Side-chain substitutions in a minibinder designed against a DNA polymerase

The target is a DNA-directed DNA polymerase from Alphaproteobacteria, possibly a single domain of it. The site comprises a strand near its N terminus, neighbouring loops and nearby helices.

Target sequence: MWRGTGPAPLIFRRLPPLTAPHELDQFVVVDLETTGFSPRTCQIIEVGALRVDLVTGEQASFSSFVRCDAPLPFHISRLTGISSDMLSEAPETHHVIAGLADFIRGLPIVAYNAGFDMSFLRSAAPEVFETHSVVCALQAARRYLKLPDYKLGTVARHFGVEQLHAHRALDDCRTTLSIFEGIRAISGRARG

Starting 88-residue minibinder: DEYKEKYPDYDWDIKADPETNSGFVQINGDVPDDDLALELALVAAAVVAKRENKRVKAVIVDVQPAPGDDGEYIIVHVNVIIDLEPLQ

Co-folded model of the target and the binder:
Amino acid sequence: MWRGTGPAPLIFRRLPPLTAPHELDQFVVVDLETTGFSPRTCQIIEVGALRVDLVTGEQASFSSFVRCDAPLPFHISRLTGISSDMLSEAPETHHVIAGLADFIRGLPIVAYNAGFDMSFLRSAAPEVFETHSVVCALQAARRYLKLPDYKLGTVARHFGVEQLHAHRALDDCRTTLSIFEGIRAISGRARG
Amino acid sequence: DEYKEKYPDYDWDIKADPETNSGFVQINGDVPDDDLALELALVAAAVVAKRENKRVKAVIVDVQPAPGDDGEYIIVHVNVIIDLEPLQ
Repeated sequence: MWRGTGPAPLIFRRLPPLTAPHELDQFVVVDLETTGFSPRTCQIIEVGALRVDLVTGEQASFSSFVRCDAPLPFHISRLTGISSDMLSEAPETHHVIAGLADFIRGLPIVAYNAGFDMSFLRSAAPEVFETHSVVCALQAARRYLKLPDYKLGTVARHFGVEQLHAHRALDDCRTTLSIFEGIRAISGRARG
Repeated sequence: DEYKEKYPDYDWDIKADPETNSGFVQINGDVPDDDLALELALVAAAVVAKRENKRVKAVIVDVQPAPGDDGEYIIVHVNVIIDLEPLQ
């Protein structure tokens, strides 16, 4: 029990329970690049999304940089390959987030470590992203696989999936989709 | 690491960024109720604050439930986002 003289504000949130991956046939994989960990002090700089219908085989993609006028931290620029020049001409946050919301169409969101991405999306557009179902592919991997770690690259290698450009939003979406398809196959057998 | 001895059944991934005064902690394992999840999150915040020699300004805790062995939901993952501020 906290009894300090000035308790820090605390928000406690619950993600929807993990849906069995094999039960999810239509969804949007989302990945964000950001300037740091906290949506209170950091911002989104790149958005990637893949809308997927596994019954019909249809896919669509969404990708955008997000305007950031402040200098990028050096470690973020090195990690992502994203430069301040790319961001200074990009659409503003509210335009990109509105476009993403339209792209998602109320479908379930799949993300790798979804709590991270959802913290930024809910901060940017709380009324929009409050109602979507969310599935965390990292936690699905932890549930259905036994691996030394659950970094995206480790899980990708388990399924024989080549990771093209790590830390670029749309490429990470493609990696996450491939992993999720592999987990779906395992999840279906466990339910059988 | 005193927290690992007190909570030996959990996997902790603790990150901090001095430039943004923030921390991000992932705690994985079976957490039977919200009270324990909150306890783990507060420990995570304290660890990050001590390592950074800073004060906790705010904490955001996200928990991920999943069906357990007996069909009841159990928390399997705790995400902790920590905002820090300088001492004084």

The binder's third strand pairs with the target backbone between P9 and L18, while its sheet faces target F37, R40, N113, F116 and Q139. All structures and outcomes are computational predictions, untested by experiment. Each round modifies the parent sequence, meaning the best design so far, and every substitution is in the binder.

1. Predicted binding strength for the F24→Y, P65→H variant is about level with that of the parent sequence, which is retained. On binder strand 2, tyrosine rests against target F37 and F116 as phenylalanine does. On strand 3, H65 keeps the backbone hydrogen bond to target L18 but gives up proline's packing against R14, P16 and P17. New contacts elsewhere, including a salt bridge from binder D69 to target R143, may compensate.

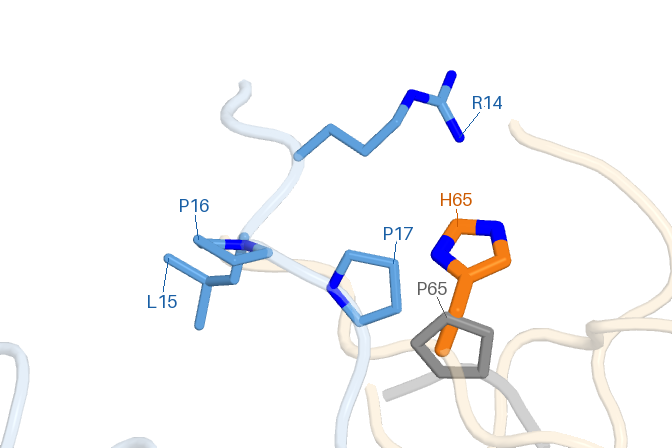
P65→H, with the old side chain in gray, the new one in orange and target R14, L15, P16 and P17 in blue. Each close-up shows one of several predicted models, with close polar atoms joined by dashes; the text counts only contacts that most of the models share.

2. In the F24→N, A58→R variant, the binder's modelled hold on the target is weaker. The small, polar N24 still reaches target F37 but loses F116. On strand 3, an alanine lying against target R40 becomes a positive charge beside that arginine. Lost aromatic packing and charge repulsion are both plausible causes, and neither substitution is kept.

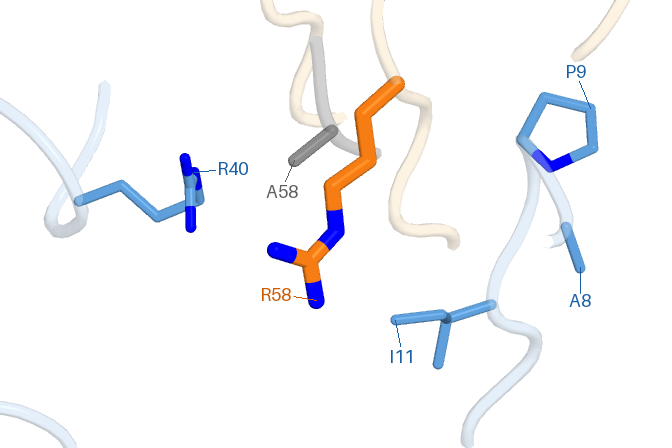
A58→R with target A8, P9, I11 and R40.

3. With G23→V and V63→Q, interaction with the target is predicted to be strongly disfavoured, and the binder cannot be placed reliably. In the parent sequence, G23 on strand 2 grazes target F37, while V63 pairs with the target backbone and lies against F12 and R14. Valine might crowd the glycine's position, or polar glutamine might disturb the packing along the paired strands.

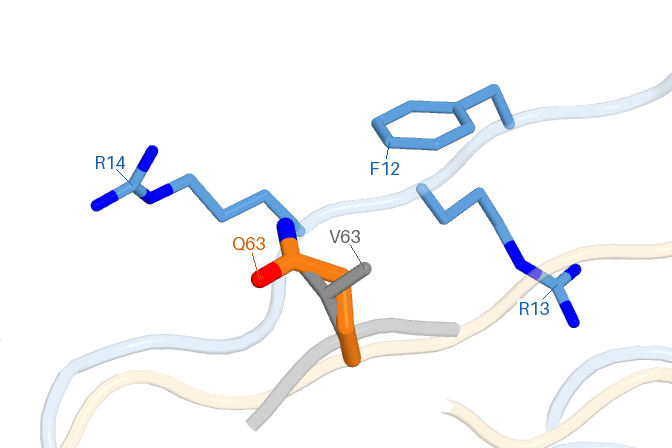
V63→Q with target F12, R13 and R14.

4. Computed binding strength for the V61→I variant seems level with that of the parent sequence, so valine stays. Both residues make strand 3 backbone hydrogen bonds to target I11 and R13 and contact F12. Isoleucine, also β-branched and suited to a strand, additionally reaches target L10 without evident benefit.

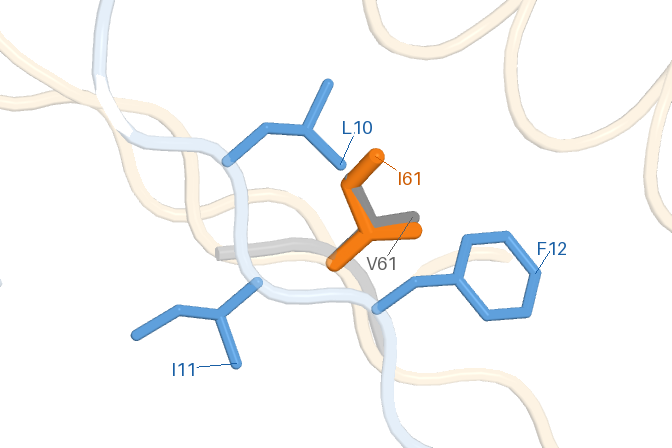
V61→I beside target L10, I11 and F12.

5. In the V56→T, A58→L variant, the predicted hold is essentially unchanged. Both sites lie on strand 3, where position 56 remains peripheral, near target A8. Leucine keeps alanine's contact with target R40 and adds P9 and I11, but losses elsewhere, including binder P65 against target R14 and P16, may offset this. The parent sequence stands.

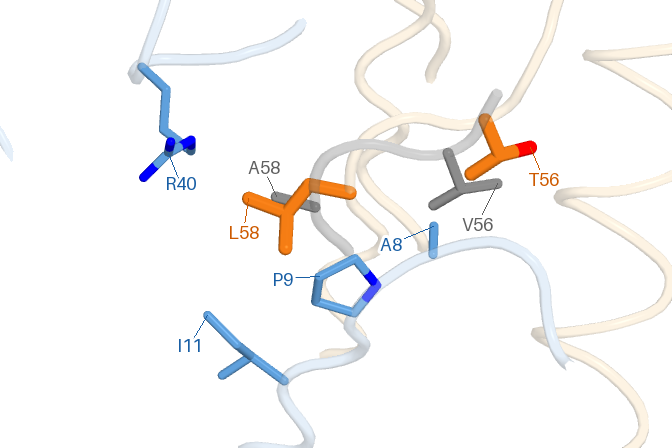
A58→L and V56→T with target A8, P9, I11 and R40.

6. With D34→F and Y73→V, interaction is expected to be largely unaffected. On helix 2, F34 trades a salt bridge with target R14 for packing against it and still contacts F12. On strand 4, the shorter V73 loses target P17. Neither lost contact appears essential in this combination, which is not carried forward.

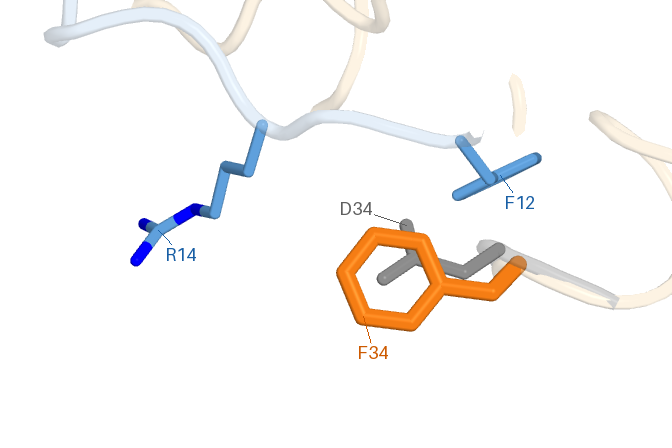
D34→F beside target F12 and R14.

7. Predicted binding strength for the S22→K, A58→E variant is far lower than for the parent sequence. Serine on strand 2 brushes target F37, whereas lysine finds no stable partner. E58 meets target P9 instead of forming the salt bridge to R40 that its charge might suggest. The binder shifts, separating its F24 from target F37 and F116 and its Q26 from target N113. Either substitution could be responsible.

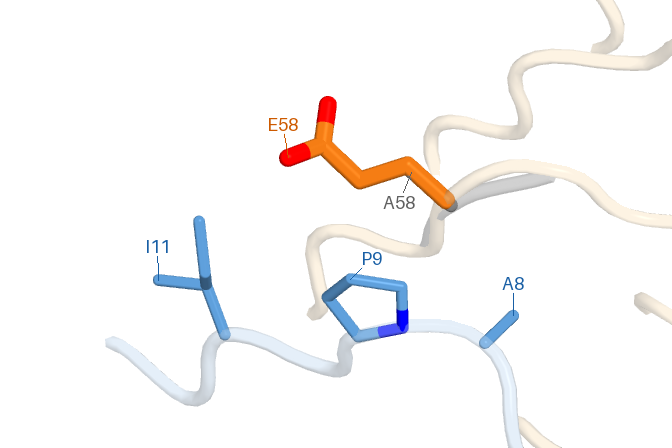
A58→E with target A8, P9 and I11, the old binder superimposed on the new pose.

8. In the G23→M, F24→V variant, the modelled hold is far weaker, and no dependable bound arrangement emerges. In the parent sequence, these strand 2 neighbours sit by target F37, with the F24 ring also reaching target F116. Removing that ring, adding bulk at the glycine, or both may spoil the fit.

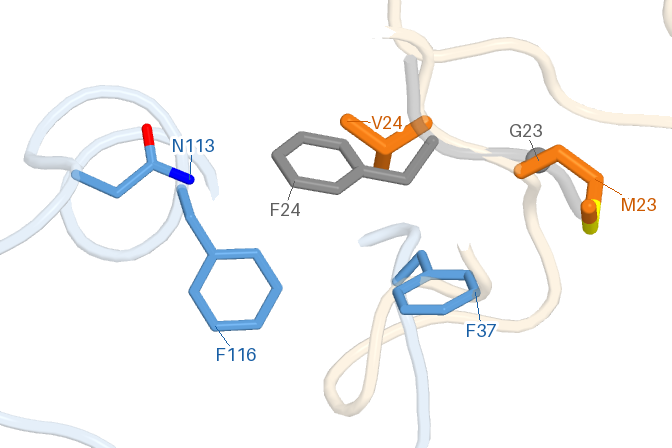
F24→V and G23→M with target F37, N113 and F116, the variant superimposed on the earlier design's pose.

9. With D34→Y and V61→W, interaction is predicted to be disfavoured. Y34 retains contact with target F12 but loses the R14 salt bridge, while W61 preserves valine's backbone bonds and F12 contact. On helix 2, however, binder A37 and L38 lose their packing at the target L10 and F12 patch. Since round 6 tolerates losing the salt bridge, crowding by tryptophan is a plausible explanation, although it is not isolated.

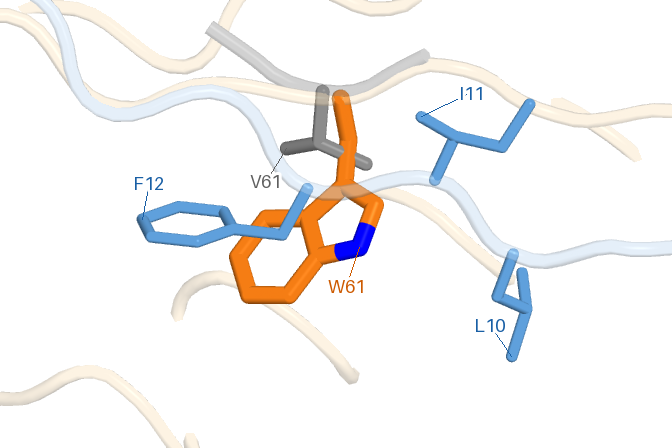
V61→W beside target L10, I11 and F12.

10. Computed binding strength for the Q26→V variant seems level with that of the parent sequence, which is still the starting design. Glutamine on strand 2 hydrogen-bonds to target N113, whereas nonpolar valine only skims it. That bond therefore appears dispensable here.

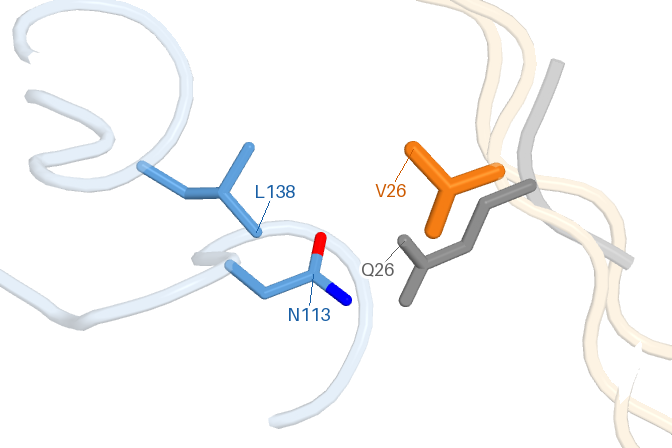
Q26→V with target N113 and L138.

11. In the Q64→E, H77→A variant, the predicted hold is stronger, and this becomes the parent sequence. On strand 3, E64 keeps target L15 but loses L18 and the hydrogen bond to the P16 backbone. On strand 4, A77 gives up histidine's packing and hydrogen bond with target Q139. These losses do not explain the gain. Elsewhere, binder S22 now bonds to the target F37 backbone and binder V61 reaches target L10, possibly reflecting a better seated sheet.

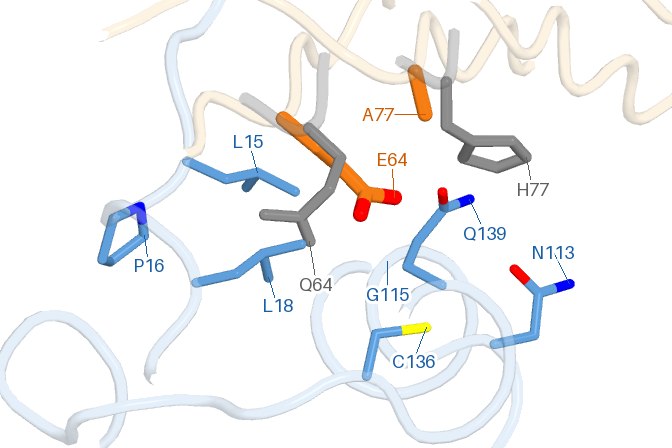
Q64→E and H77→A with target residues including L15, P16, L18 and Q139.

12. With F24→Y and I81→F, interaction is predicted to be favoured, and both substitutions are carried forward. Y24 keeps its ring against target F37 and F116 and adds a hydrogen bond to N113. On strand 4, F81 leaves target S38, retains P39 and extends to F116 and S119, plausibly filling out an aromatic cluster. F24→Y brings no net gain in round 1, but its partner and background differ there, so neither substitution can take sole credit.

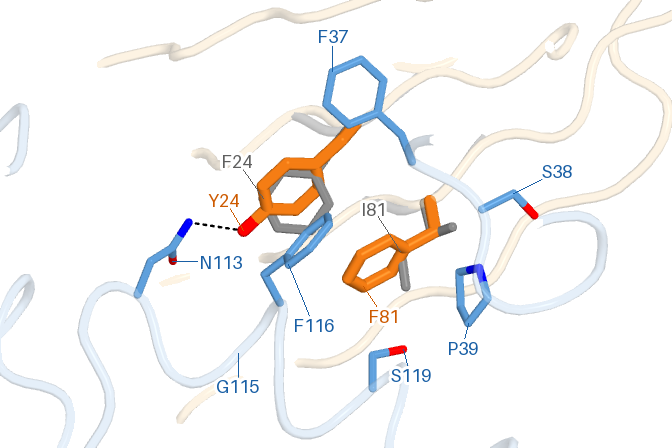
I81→F and F24→Y with target residues including F37, P39, N113, F116 and S119.

13. Modelled binding strength for the A37→F, V76→I variant is about level with that of the parent sequence, which is retained. The new ring on helix 2 meets target F12, as alanine already does, and I76 on strand 4 makes fuller contact with target Q139. Losses elsewhere, including the backbone bond from binder P65 to target L18, may cancel any benefit.

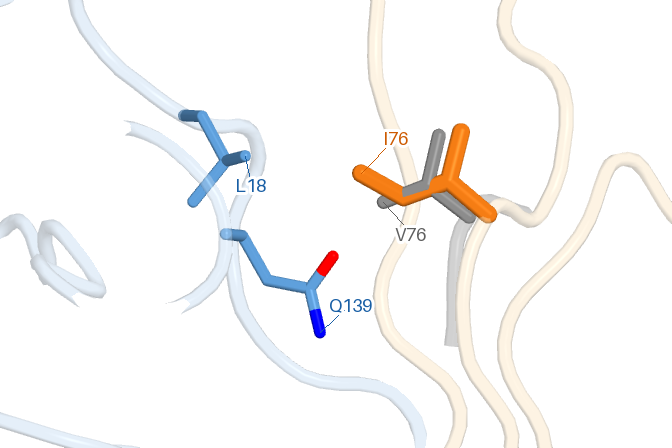
V76→I with target L18 and Q139.

14. In the A37→V, R55→F variant, the computed hold is essentially unchanged, and neither substitution is kept. Valine preserves alanine's contact with target F12. On strand 3, F55 reaches target M1 and R3, whereas arginine has no consistent partner. Chain ends are often mobile, which may limit the value of these contacts.

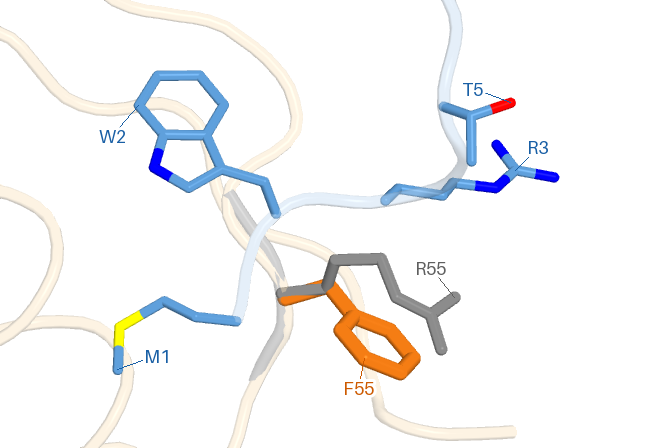
R55→F with target M1, W2, R3 and T5.

15. With P65→I and N79→Y, interaction is expected to be disfavoured. I65 keeps target P17 and the L18 backbone bond but loses P16. On strand 4, tyrosine turns asparagine's by now marginal contacts into packing with target L15 and G115 and hydrogen bonds to N113 and the G115 backbone. These additions do not account for the decline, though binder S22 losing its packing against target F37 and S38 might.

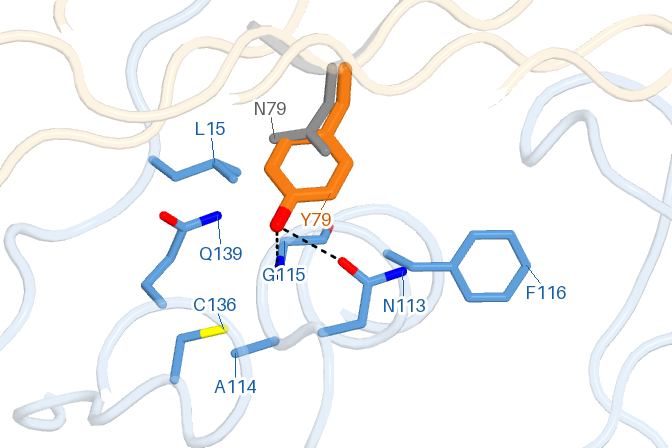
N79→Y with target residues including L15, N113, G115 and F116.

16. Predicted binding strength for the S22→T variant is higher than for the parent sequence, and the substitution is kept. Like serine, threonine hydrogen-bonds to the target F37 backbone and lies against F37 and S38. Its β-branching may steady strand 2 while preserving the hydroxyl. Elsewhere, binder D83 gains a hydrogen bond to target T41, and binder D11 and P65 gain packing with target R142 and R14, respectively.

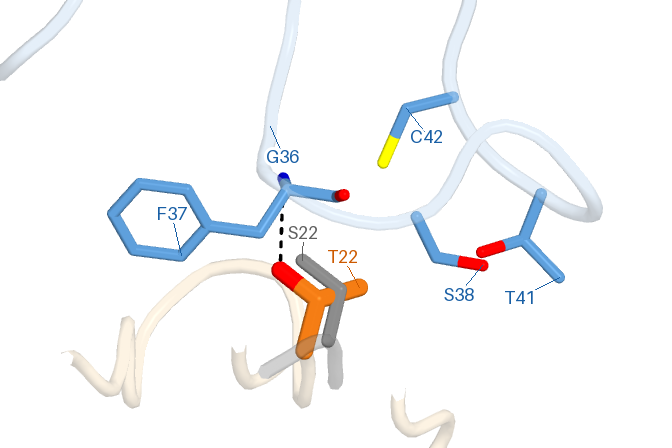
S22→T with target G36, F37, S38, T41 and C42.

The best design overall comes from round 16. It combines S22→T, F24→Y, Q64→E, H77→A and I81→F, and is predicted to bind far better than the starting design, with a confidently modelled interface.

Final sequence: DEYKEKYPDYDWDIKADPETNTGYVQINGDVPDDDLALELALVAAAVVAKRENKRVKAVIVDVEPAPGDDGEYIIVAVNVFIDLEPLQ

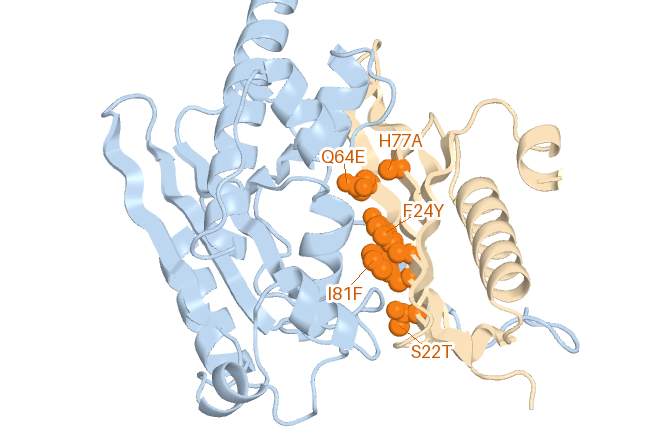
The whole final complex, with the target in pale blue, the binder in pale orange and side chains that differ from the start as orange spheres.

The predictions favour a binder whose residues 59 to 65 pair with the target backbone from P9 to L18. Along that strand they favour moderately sized hydrophobic side chains against target F12, namely valine or isoleucine at 61 and valine at 63. They also favour aromatic rings at binder 24 and 81 around target F37, P39 and F116, threonine at 22 bonded to the target F37 backbone, and glutamate at 64 together with alanine at 77. Binder D11, D34, D62 and D83 complement target arginines, although some of these salt bridges appear dispensable.

Extra hydrophobic bulk at binder 37, 55, 58 or 76 brings no predicted advantage in the combinations tried. The evidence on what to avoid comes entirely from paired substitutions. With that caveat, the predictions argue against enlarging binder G23, removing the ring at 24, placing lysine at 22 or either charge at 58, introducing tryptophan at 61 or glutamine at 63, and combining isoleucine at 65 with tyrosine at 79.